The surface that the nanobody covered on its target, a bacterial polymerase/histidinol phosphatase N-terminal domain-containing protein, consisted mostly of loops, with a short helical stretch and a few strand residues. It mixed aromatic and aliphatic side chains with histidines and charged groups.

Target sequence: MRAFKADLHIHSCLSPCGELDMSPRAIVEKGLEKGLDLISVCDHNSAENVGAVMRAGRQKGLAVLAGMEISSREEVHSLAFFDTEEQILRLQDIIYAHMNGTNRPEVFGDQVVANEFDEVEGFNDRLLIGAVQLGLDEIVEAVHSLGGISIASHVDRPSYSIMSQLGFFPEEVHLDAVEISRHTSVRKALAEIPGIEKFTIVSFSDAHFPEDIGSAHTTFFMEAPAVEELRLALGGREGRRVSQTALEG

Starting nanobody: QVQLVESGGGSAQPGGSLRLSCAVSGSISSIFAMGWFRQAPGKQRELVARIQVESGITNYADSVKGRFTISRDNGWNTVYLQSNSLKPEDSAVYYCNVVMLDGRIYDVTDYWGQGTQVTVSS

Predicted starting complex, target first:
């Protein structure tokens, strides 16, 4: 068992809300600077920079999981994680098949595709922050059928969260964990969010600027930085666990 | 629907300051960006400053960088333009703008205030 200090919710320059300096190599370098052992880039509805971040991570010695933040038909954000670029690009194909709308860069910003050397390769013309025409339950099921992990994003936020959009955690949506923002403690979340006690709680940065990388993180005790190990850690099984600082009663 | 109420326009001397305010009411959760545009007589309306609500990213026209600052309150209902070191060239009607995104149907709508005059003495 090793401790993996993880920040699994980082937006790259592909996200229109992401800062242009959030390029693949720069993200990896900042993650190492902040002492992270594991990161994931979760751009809105797309994984076109995931491969570049994974390659930069291999070059620099930082473990990277493939990730995406998906906006459901209900406009609920959720995170998906996979071991390989191939897996997440299969999810992307499903997601892209259910998207509509074209970016307006003068309004929303450029959606920059970059390589592991931080060179611009192109731009994504889809409006990536739009809703995917699949329900949250359908997205979670698709993620699981592809072998991934599904986590509800920042459930404490007043917008784009399962709580803000639905008001409860549906039984048919089989989340592996829930994320709270860096602005909410586990104790506060347990006191204020009905039903959250049924889930493993994690916290990540939701970084849009380099300085925010690692501003919230979760430590996992597991054998390797892989999806199967993370799934065991989120479930507290076979000696794997989430090292959540217990709040003193 | 979103309603925009502007205030803070008026006259200033060169080198002076004005603070424009735009109170926004209605469905604030759909707001993607807030900003200020201006239009001088005989010219097209141009962006002055914009702030994206969730990310905090700002954009400024080159002509105002370093002199103007856009901000909003934590309640998300008021956007401000602090306009310092004013020049006669800044004289224009200033419009508050809100960009709404309904991501469910990919609908992008601009809402505009009525405009407030800023006049800088020559």
């Amino acid at each position: 068992m090793r401790a993996f200090k993880a920040d699994l919710h980082i937006h790259s320059c592909l996200s229109p809300c992401g800062e242009l300096d959030m390029s693949p190599r720069a993200i990896v370098e900042k993650g190492l600077e902040k002492g992270l052992d594991l990161i994931s880039v979760c751009d809105h509805n797309s994984a076109e920079n995931v491969g570049a971040v994974m390659r930069a991570g291999r070059q620099k010695g930082l473990a990277v999981l493939a990730g995406m933040e998906i906006s459901s038909r209900e406009e609920v954000h959720s995170l998906a994680f996979f071991d390989t670029e191939e897996q997440i690009l299969r999810l992307q194909d499903i997601i892209y098949a259910h998207m509509n709308g074209t970016n307006r860069p003068e309004v929303f910003g450029d959606q920059v595709v970059a390589n592991e050397f931080d060179e611009v390769e192109g731009f994504n013309d889809r409006l990536l922050i739009g809703a995917v025409q699949l329900g949250l339950d359908e997205i979670v099921e698709a993620v699981h059928s592809l072998g991934g992990i599904s986590i509800a994003s920042h459930v404490d936020r007043p917008s784009y969260s399962i709580m803000s959009q639905l008001g409860f955690f549906p039984e048919e949506v089989h989340l592996d964990a829930v994320e709270i923002s860096r602005h909410t403690s586990v104790r506060k979340a347990l006191a204020e969010i009905p039903g959250i006690e049924k889930f493993t709680i994690v916290s990540f940065s939701d970084a849009h600027f380099p300085e925010d990388i690692g501003s919230a993180h979760t430590t996992f005790f597991m054998e390797a930085p892989a999806v199967e190990e993370l799934r065991l850690a989120l479930g507290g099984r076979e000696g794997r666990r989430v090292s959540q600082t217990a709040l003193e009663g | 629907q979103v309603q925009l109420v502007e205030s803070g326009g008026g006259s200033a001397q060169p080198g002076g300051s004005l603070r424009l305010s735009c109170a926004v009411s209605g469905s604030i959760s759909s707001i993607f960006a807030m900003g200020w545009f201006r239009q001088a007589p005989g010219k097209q309306r141009e962006l002055v400053a914009r702030i994206q609500v969730e990310s905090g990213i700002t954009n400024y026209a080159d002509s105002v960088k370093g002199r103007f600052t856009i901000s909003r309150d934590n309640g998300w209902n008021t956007v401000y333009l602090q306009s310092n070191s004013l020049k006669p060239e800044d004289s224009a009607v200033y419009y508050c703008n809100v960009v709404m995104l309904d991501g469910r149907i990919y609908d992008v709508t601009d809402y505009w205030g009525q405009g407030t005059q800023v006049t800088v003495s020559s």

All structures and all gains or losses described here were computed, not measured. Numbering runs sequentially along each chain, without an antibody scheme. Each variant was built from and compared with the reference, the best design up to that point.

S29F/V108L was more likely to bind than the starting design, by the model. The start had no reliable pose, whereas now the backbone of F29 in CDR1 hydrogen-bonded to target S159, and L108 in CDR3 lay against target F108. The longer leucine may have reached that ring better than valine could, though neither replacement was tested alone. This variant became the reference.

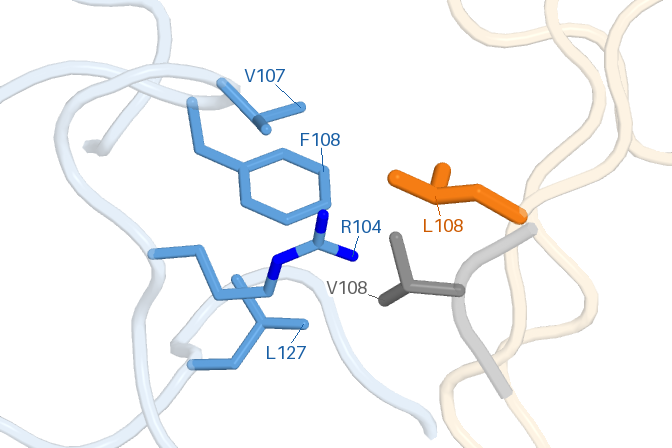
V108L near target R104, V107, F108 and L127, with the old side chain gray, the new one orange and target residues blue. In every panel, a dashed line is a polar contact in that particular model; the description keeps to bonds found in a majority of the models.

The model rated I28F/Q52W/Y106A far less likely to bind. Binder I28 had rested against target P158, and Q52 in CDR2 had grazed target P16 and F108. Binder Y106 had hydrogen-bonded to the backbone of target N100 and A131 while lying along G101, L127 and G130. The variant could not be placed with confidence, so the lost tyrosine could not be separated from the added bulk elsewhere.

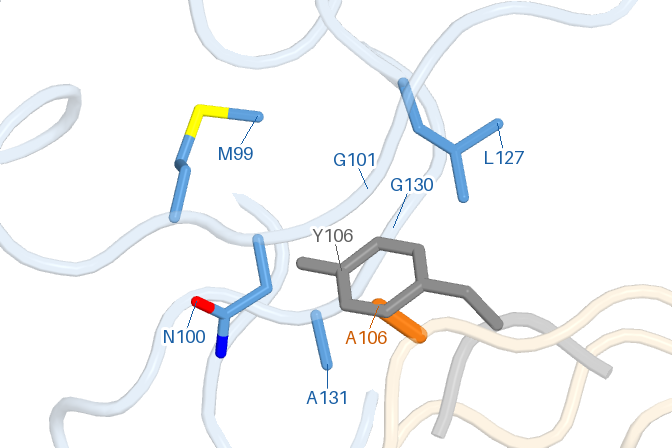
Y106A beside target N100, G101, L127, G130 and A131.

I31L/D102Y came out less likely to bind in the prediction. The backbone of binder I31 had hydrogen-bonded to target Y160, and binder D102 had sat close to the like charge of target E75. Removing that repulsion might have been expected to help, but no dependable pose remained, and the old contacts did not explain why.

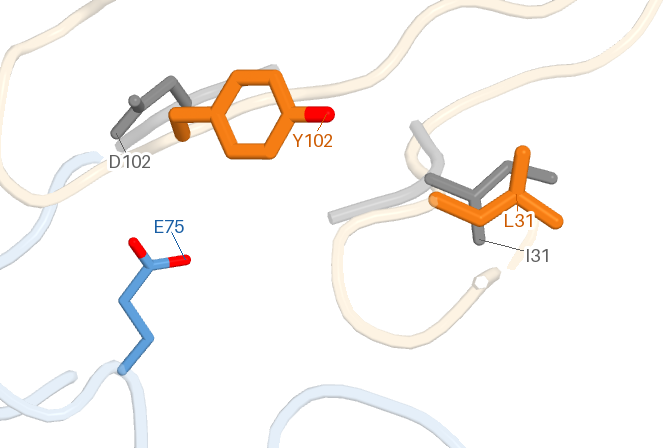
I31L/D102Y with target E75.

With S30G/F32Y/Y106G, the modelled likelihood of binding rose. The pose shifted, and binder position 30, previously just brushing target S159 and Y160, made a backbone hydrogen bond to target E75. Binder Y32 kept the phenylalanine's contacts with target F108 and I129, reached Y160 and also hydrogen-bonded to E75, a natural partner for its new hydroxyl. Binder G106 retained only faint contacts, showing that the tyrosine there was dispensable in this combination.

Elsewhere, binder R50 engaged target V107 and the E106 backbone, and binder Q52 settled against target F108. Binder N74 left target H183, and binder W76 left target R157 and P158. All three replacements were carried forward.

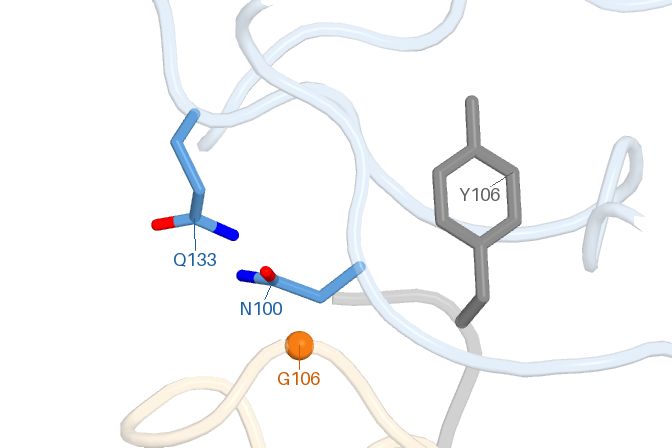
Y106G near target N100 and Q133, with the old binder laid onto the new pose.

I57V/L108V was much less likely to bind, according to the model. Binder I57 in CDR2 had leaned on target C17 and F209, and binder L108 on target R104, F108 and L127. Shortening both side chains plausibly weakened two separate nonpolar contacts, and no trustworthy pose emerged.

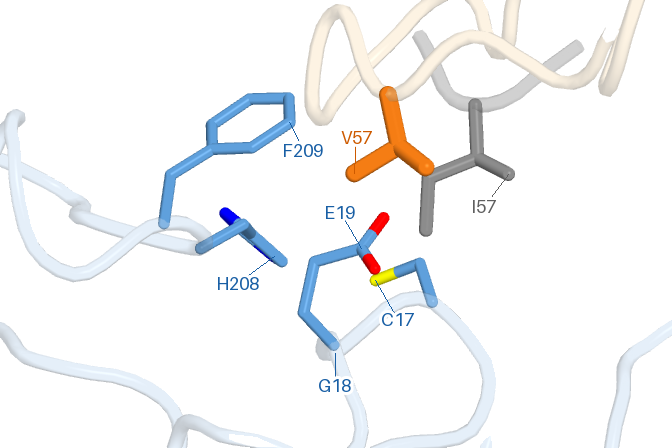
I57V beside target C17, H208 and F209.

For L101F/G103I/D107N, all in CDR3, the model judged binding more likely. Binder L101 had met target A131, and the broader phenylalanine spread across L127 and G130 as well, a stretch where a flat ring could lie close to the backbone. Binder position 103 went from skimming target Q133 to making a backbone hydrogen bond with it. Binder N107 touched target G101 as the aspartate had, while binder S55 lost target H208. The three replacements entered the reference together.

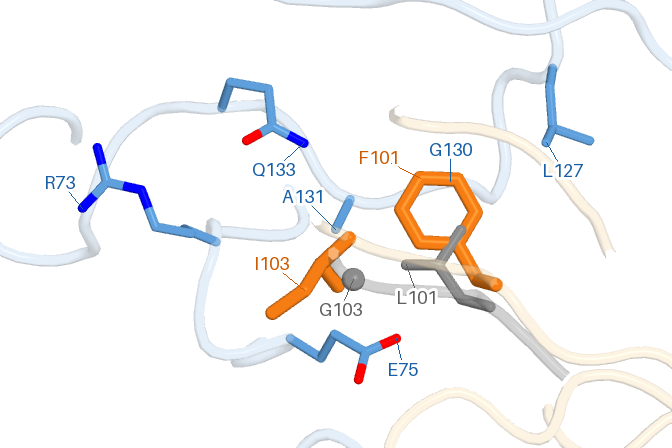
L101F/G103I near target L127, G130, A131 and Q133.

Predicted binding became far less likely with F101Y/I103T/D110L. Binder D110 had formed a salt bridge with target R104, which leucine could not supply. The other replacements added hydroxyls to the ring lying on target L127, G130 and A131 and to the residue bonded to Q133. Any of these changes could have cost the variant its reliable pose.

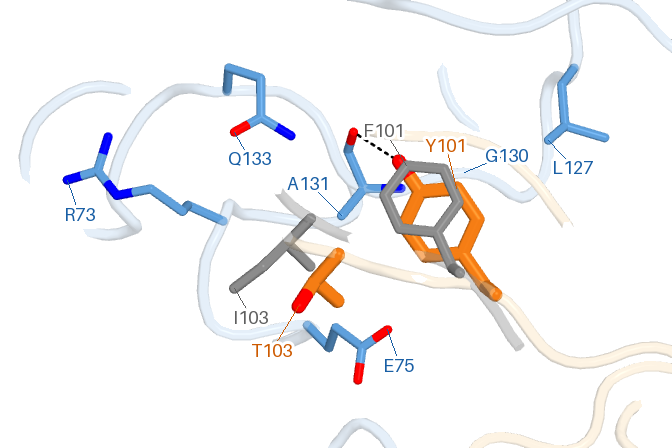
F101Y/I103T near target L127, G130, A131 and Q133.

I103R/N107D/L108Y was far less likely to bind, by the model. It put charges where the binder had met target Q133 and G101, and a large polar ring where leucine had fitted among target R104, F108 and L127. Its pose was uncertain. Because earlier references had carried D107, the arginine and tyrosine were the likelier causes.

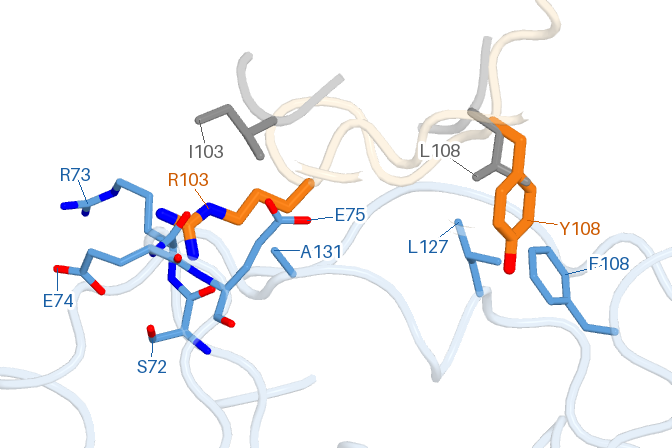
I103R/L108Y near target E75, F108, L127 and A131, with the variant laid onto the earlier design's pose.

The model put E54W/L108F at a much lower likelihood of binding. Binder E54 in CDR2 had contacted target H44 and I129 and formed a salt bridge with R157, despite the nearby acids E69 and D206. Tryptophan removed that charge pairing and may have been too large for this polar site, while phenylalanine added bulk in place of binder L108. No convincing pose was found.

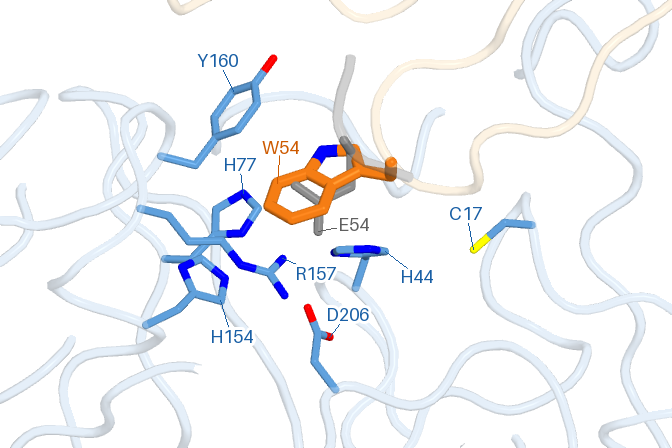
E54W among target H44, H77, R157 and D206.

R50K/G106F/L108H left the nanobody far less likely to bind in the model. Binder R50 in CDR2 had hydrogen-bonded to the target E106 backbone and lain against V107, an arrangement that a shorter lysine might not reproduce. The other replacements put a ring where glycine had skirted target N100, G101 and Q133, and a polar histidine at the leucine's contact with target F108 and L127. With no settled pose, the cause stayed open.

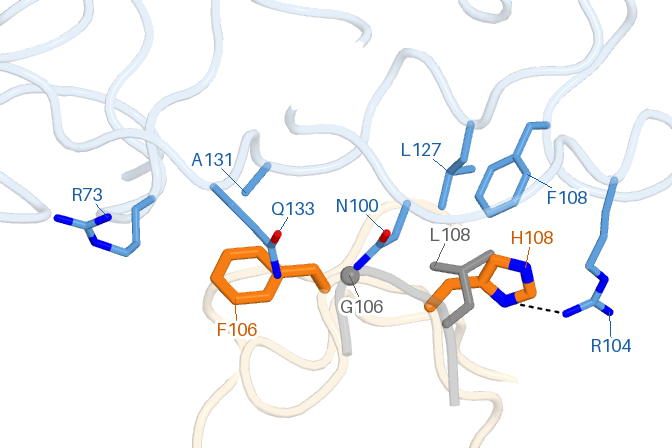
L108H/G106F near target N100, R104, F108, L127 and Q133.

G30H/A33I, both in CDR1, made binding much less likely by the model's estimate. The backbone of binder G30 had bonded to target E75, and binder A33 had only brushed target V107. The pose became unreliable, possibly because larger side chains crowded the loop on either side of binder Y32.

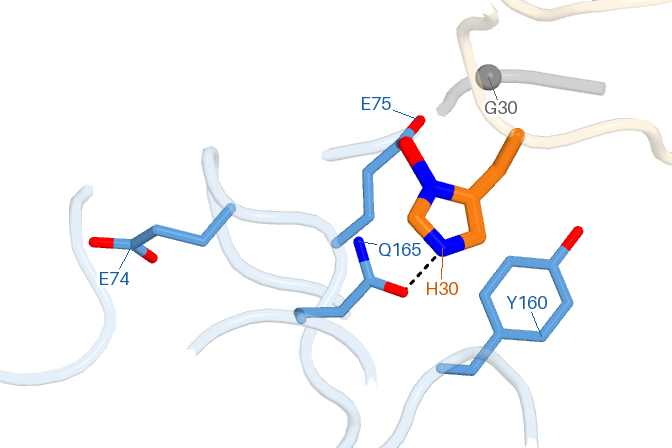
G30H near target E74, E75, Y160 and Q165.

Q52I/N107R was predicted to be more likely to bind. Binder Q52 had hydrogen-bonded to the target V107 backbone and touched F108. Isoleucine traded that bond for nonpolar contact with both residues, a reasonable match for their side chains. Binder R107 lost the asparagine's contact with target G101 and found no lasting partner.

Binder E54 gained a hydrogen bond to target H44, and the binder I103 backbone gained one to target N100. Binder F101 exchanged target A131 for G101, and binder Y32 left target Y160. Neither replacement could be credited alone, and the pair became part of the reference.

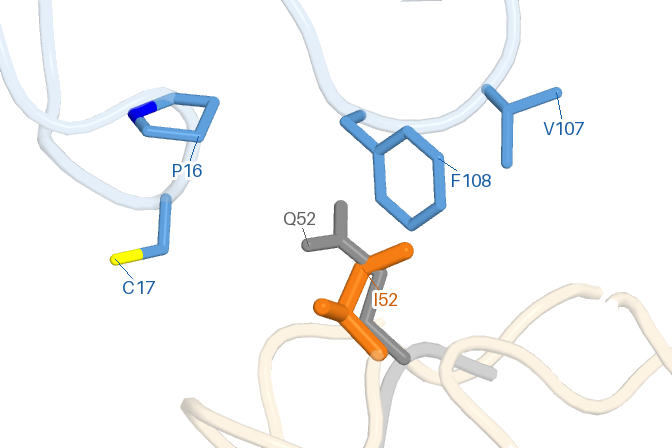
Q52I beside target P16, C17, V107 and F108.

By the model, F101L/I103R/L108V was far less likely to bind. Binder L101 gave up the ring's contacts with target G101, L127 and G130 and only grazed E75 and A131. Of the leucine's partners, binder V108 kept just target L127. Binder R103 formed a salt bridge with target E75 but lost the backbone bonds to N100 and Q133, while binder Y32 lost its bonds to target E75 and A131. The new charge pair apparently could not offset these losses.

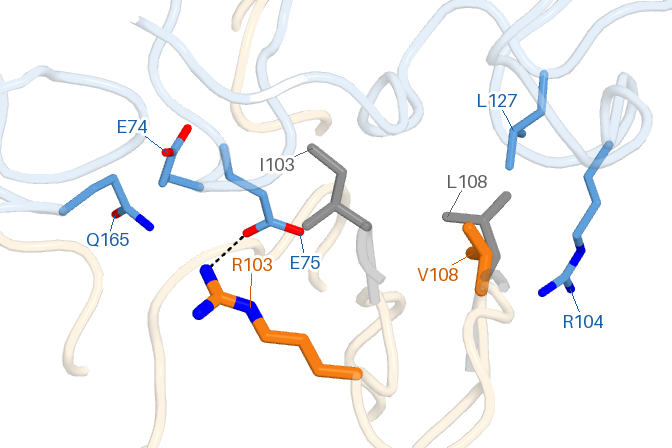
I103R/L108V near target E75, R104 and L127, with the old binder laid onto the new pose.

I105T/R107D lowered the computed likelihood of binding. Binder position 105 grazed target N100 both before and after, and D107 touched target G101 where arginine had been free. Binder F101, however, moved from target G101 to A131, and binder I103 lost target A131 and its bond to N100. This suggested an indirect effect on how CDR3 sat.

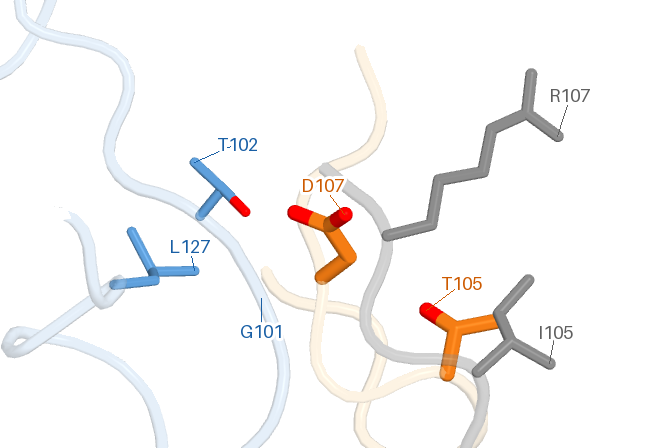
R107D/I105T near target G101, T102 and L127.

The model found M100R/R107D much less likely to bind. Neither methionine nor arginine at binder position 100 held a steady target contact. Binder D107 again met target G101 as binder F101 left it, and binder E54 lost its hydrogen bonds to target H44 and R157. The steeper drop hinted that position 100 helped shape the binder, though direct contacts could not explain it.

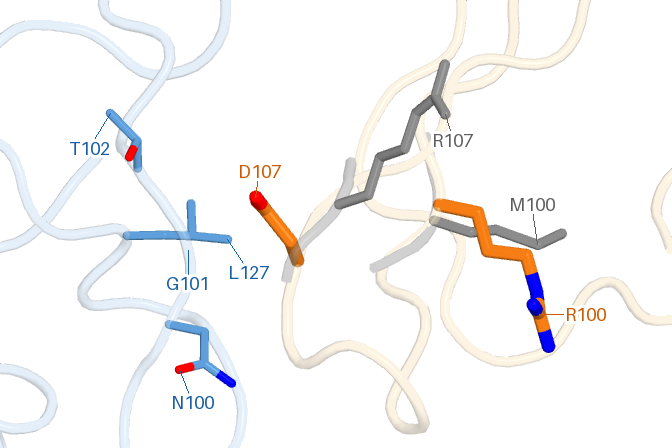
R107D/M100R near target N100, G101, T102 and L127.

I57V/M100K/I103R was less likely to bind, by the model. Binder V57 kept target F209 but no longer reached C17, and K100, like the methionine, had no stable partner. Binder R103 hydrogen-bonded to target Q133 and the R73 backbone, but gave up the isoleucine's bond to N100 and its close fit against A131 and Q133. Binder A33 gained target F108 while binder F101 lost target G130. The new contacts seemed a poor exchange for the old ones.

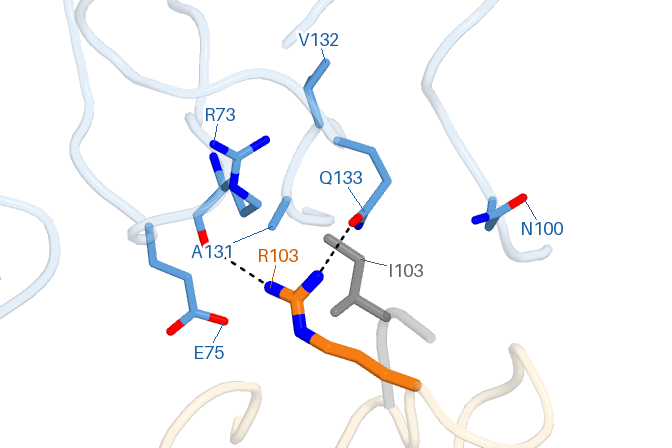
I103R near target R73, E75, N100, A131 and Q133.

The best design overall was the reference reached with Q52I/N107R, which differed from the start by S29F/S30G/F32Y/Q52I/L101F/G103I/Y106G/D107R/V108L. By the model it was far more likely to bind than the start, and its interface was predicted with confidence.

Final nanobody: QVQLVESGGGSAQPGGSLRLSCAVSGSIFGIYAMGWFRQAPGKQRELVARIIVESGITNYADSVKGRFTISRDNGWNTVYLQSNSLKPEDSAVYYCNVVMFDIRIGRLTDYWGQGTQVTVSS

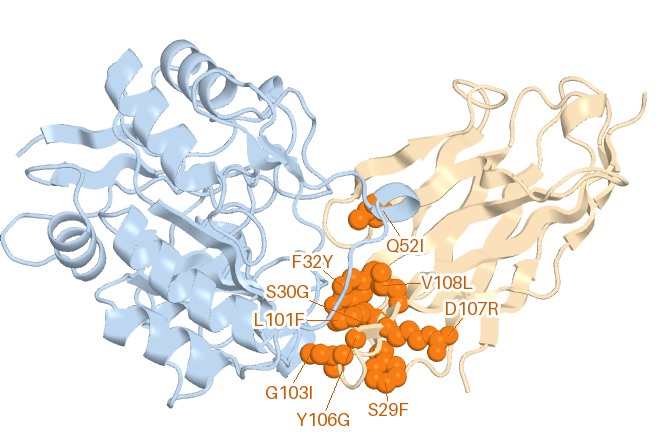
The final complex, with the target pale blue, the binder pale orange and side chains that differ from the start as orange spheres.

The predictions favored nonpolar cover over target V107, F108 and the L127 to A131 loop, supplied by binder I52, L108, F101 and I103 and the ring of Y32, with binder I57 against target C17 and F209. Around this they favored polar partners: the binder Y32 hydroxyl for target E75, binder R50 for the target E106 backbone, binder E54 for target H44 and R157, and binder D110 for target R104. Backbone bonds from binder I31 to target Y160, V53 to target R157 and I103 to target N100 and Q133 completed the interface.

On the binder, the predictions disfavored variants with valine or a ring at 108, valine at 57, arginine at 103, a positive charge at 100, added bulk at 30 and 33, or a return to aspartate at 107. Since every variant combined replacements, these preferences applied to combinations, and no single residue's contribution was established.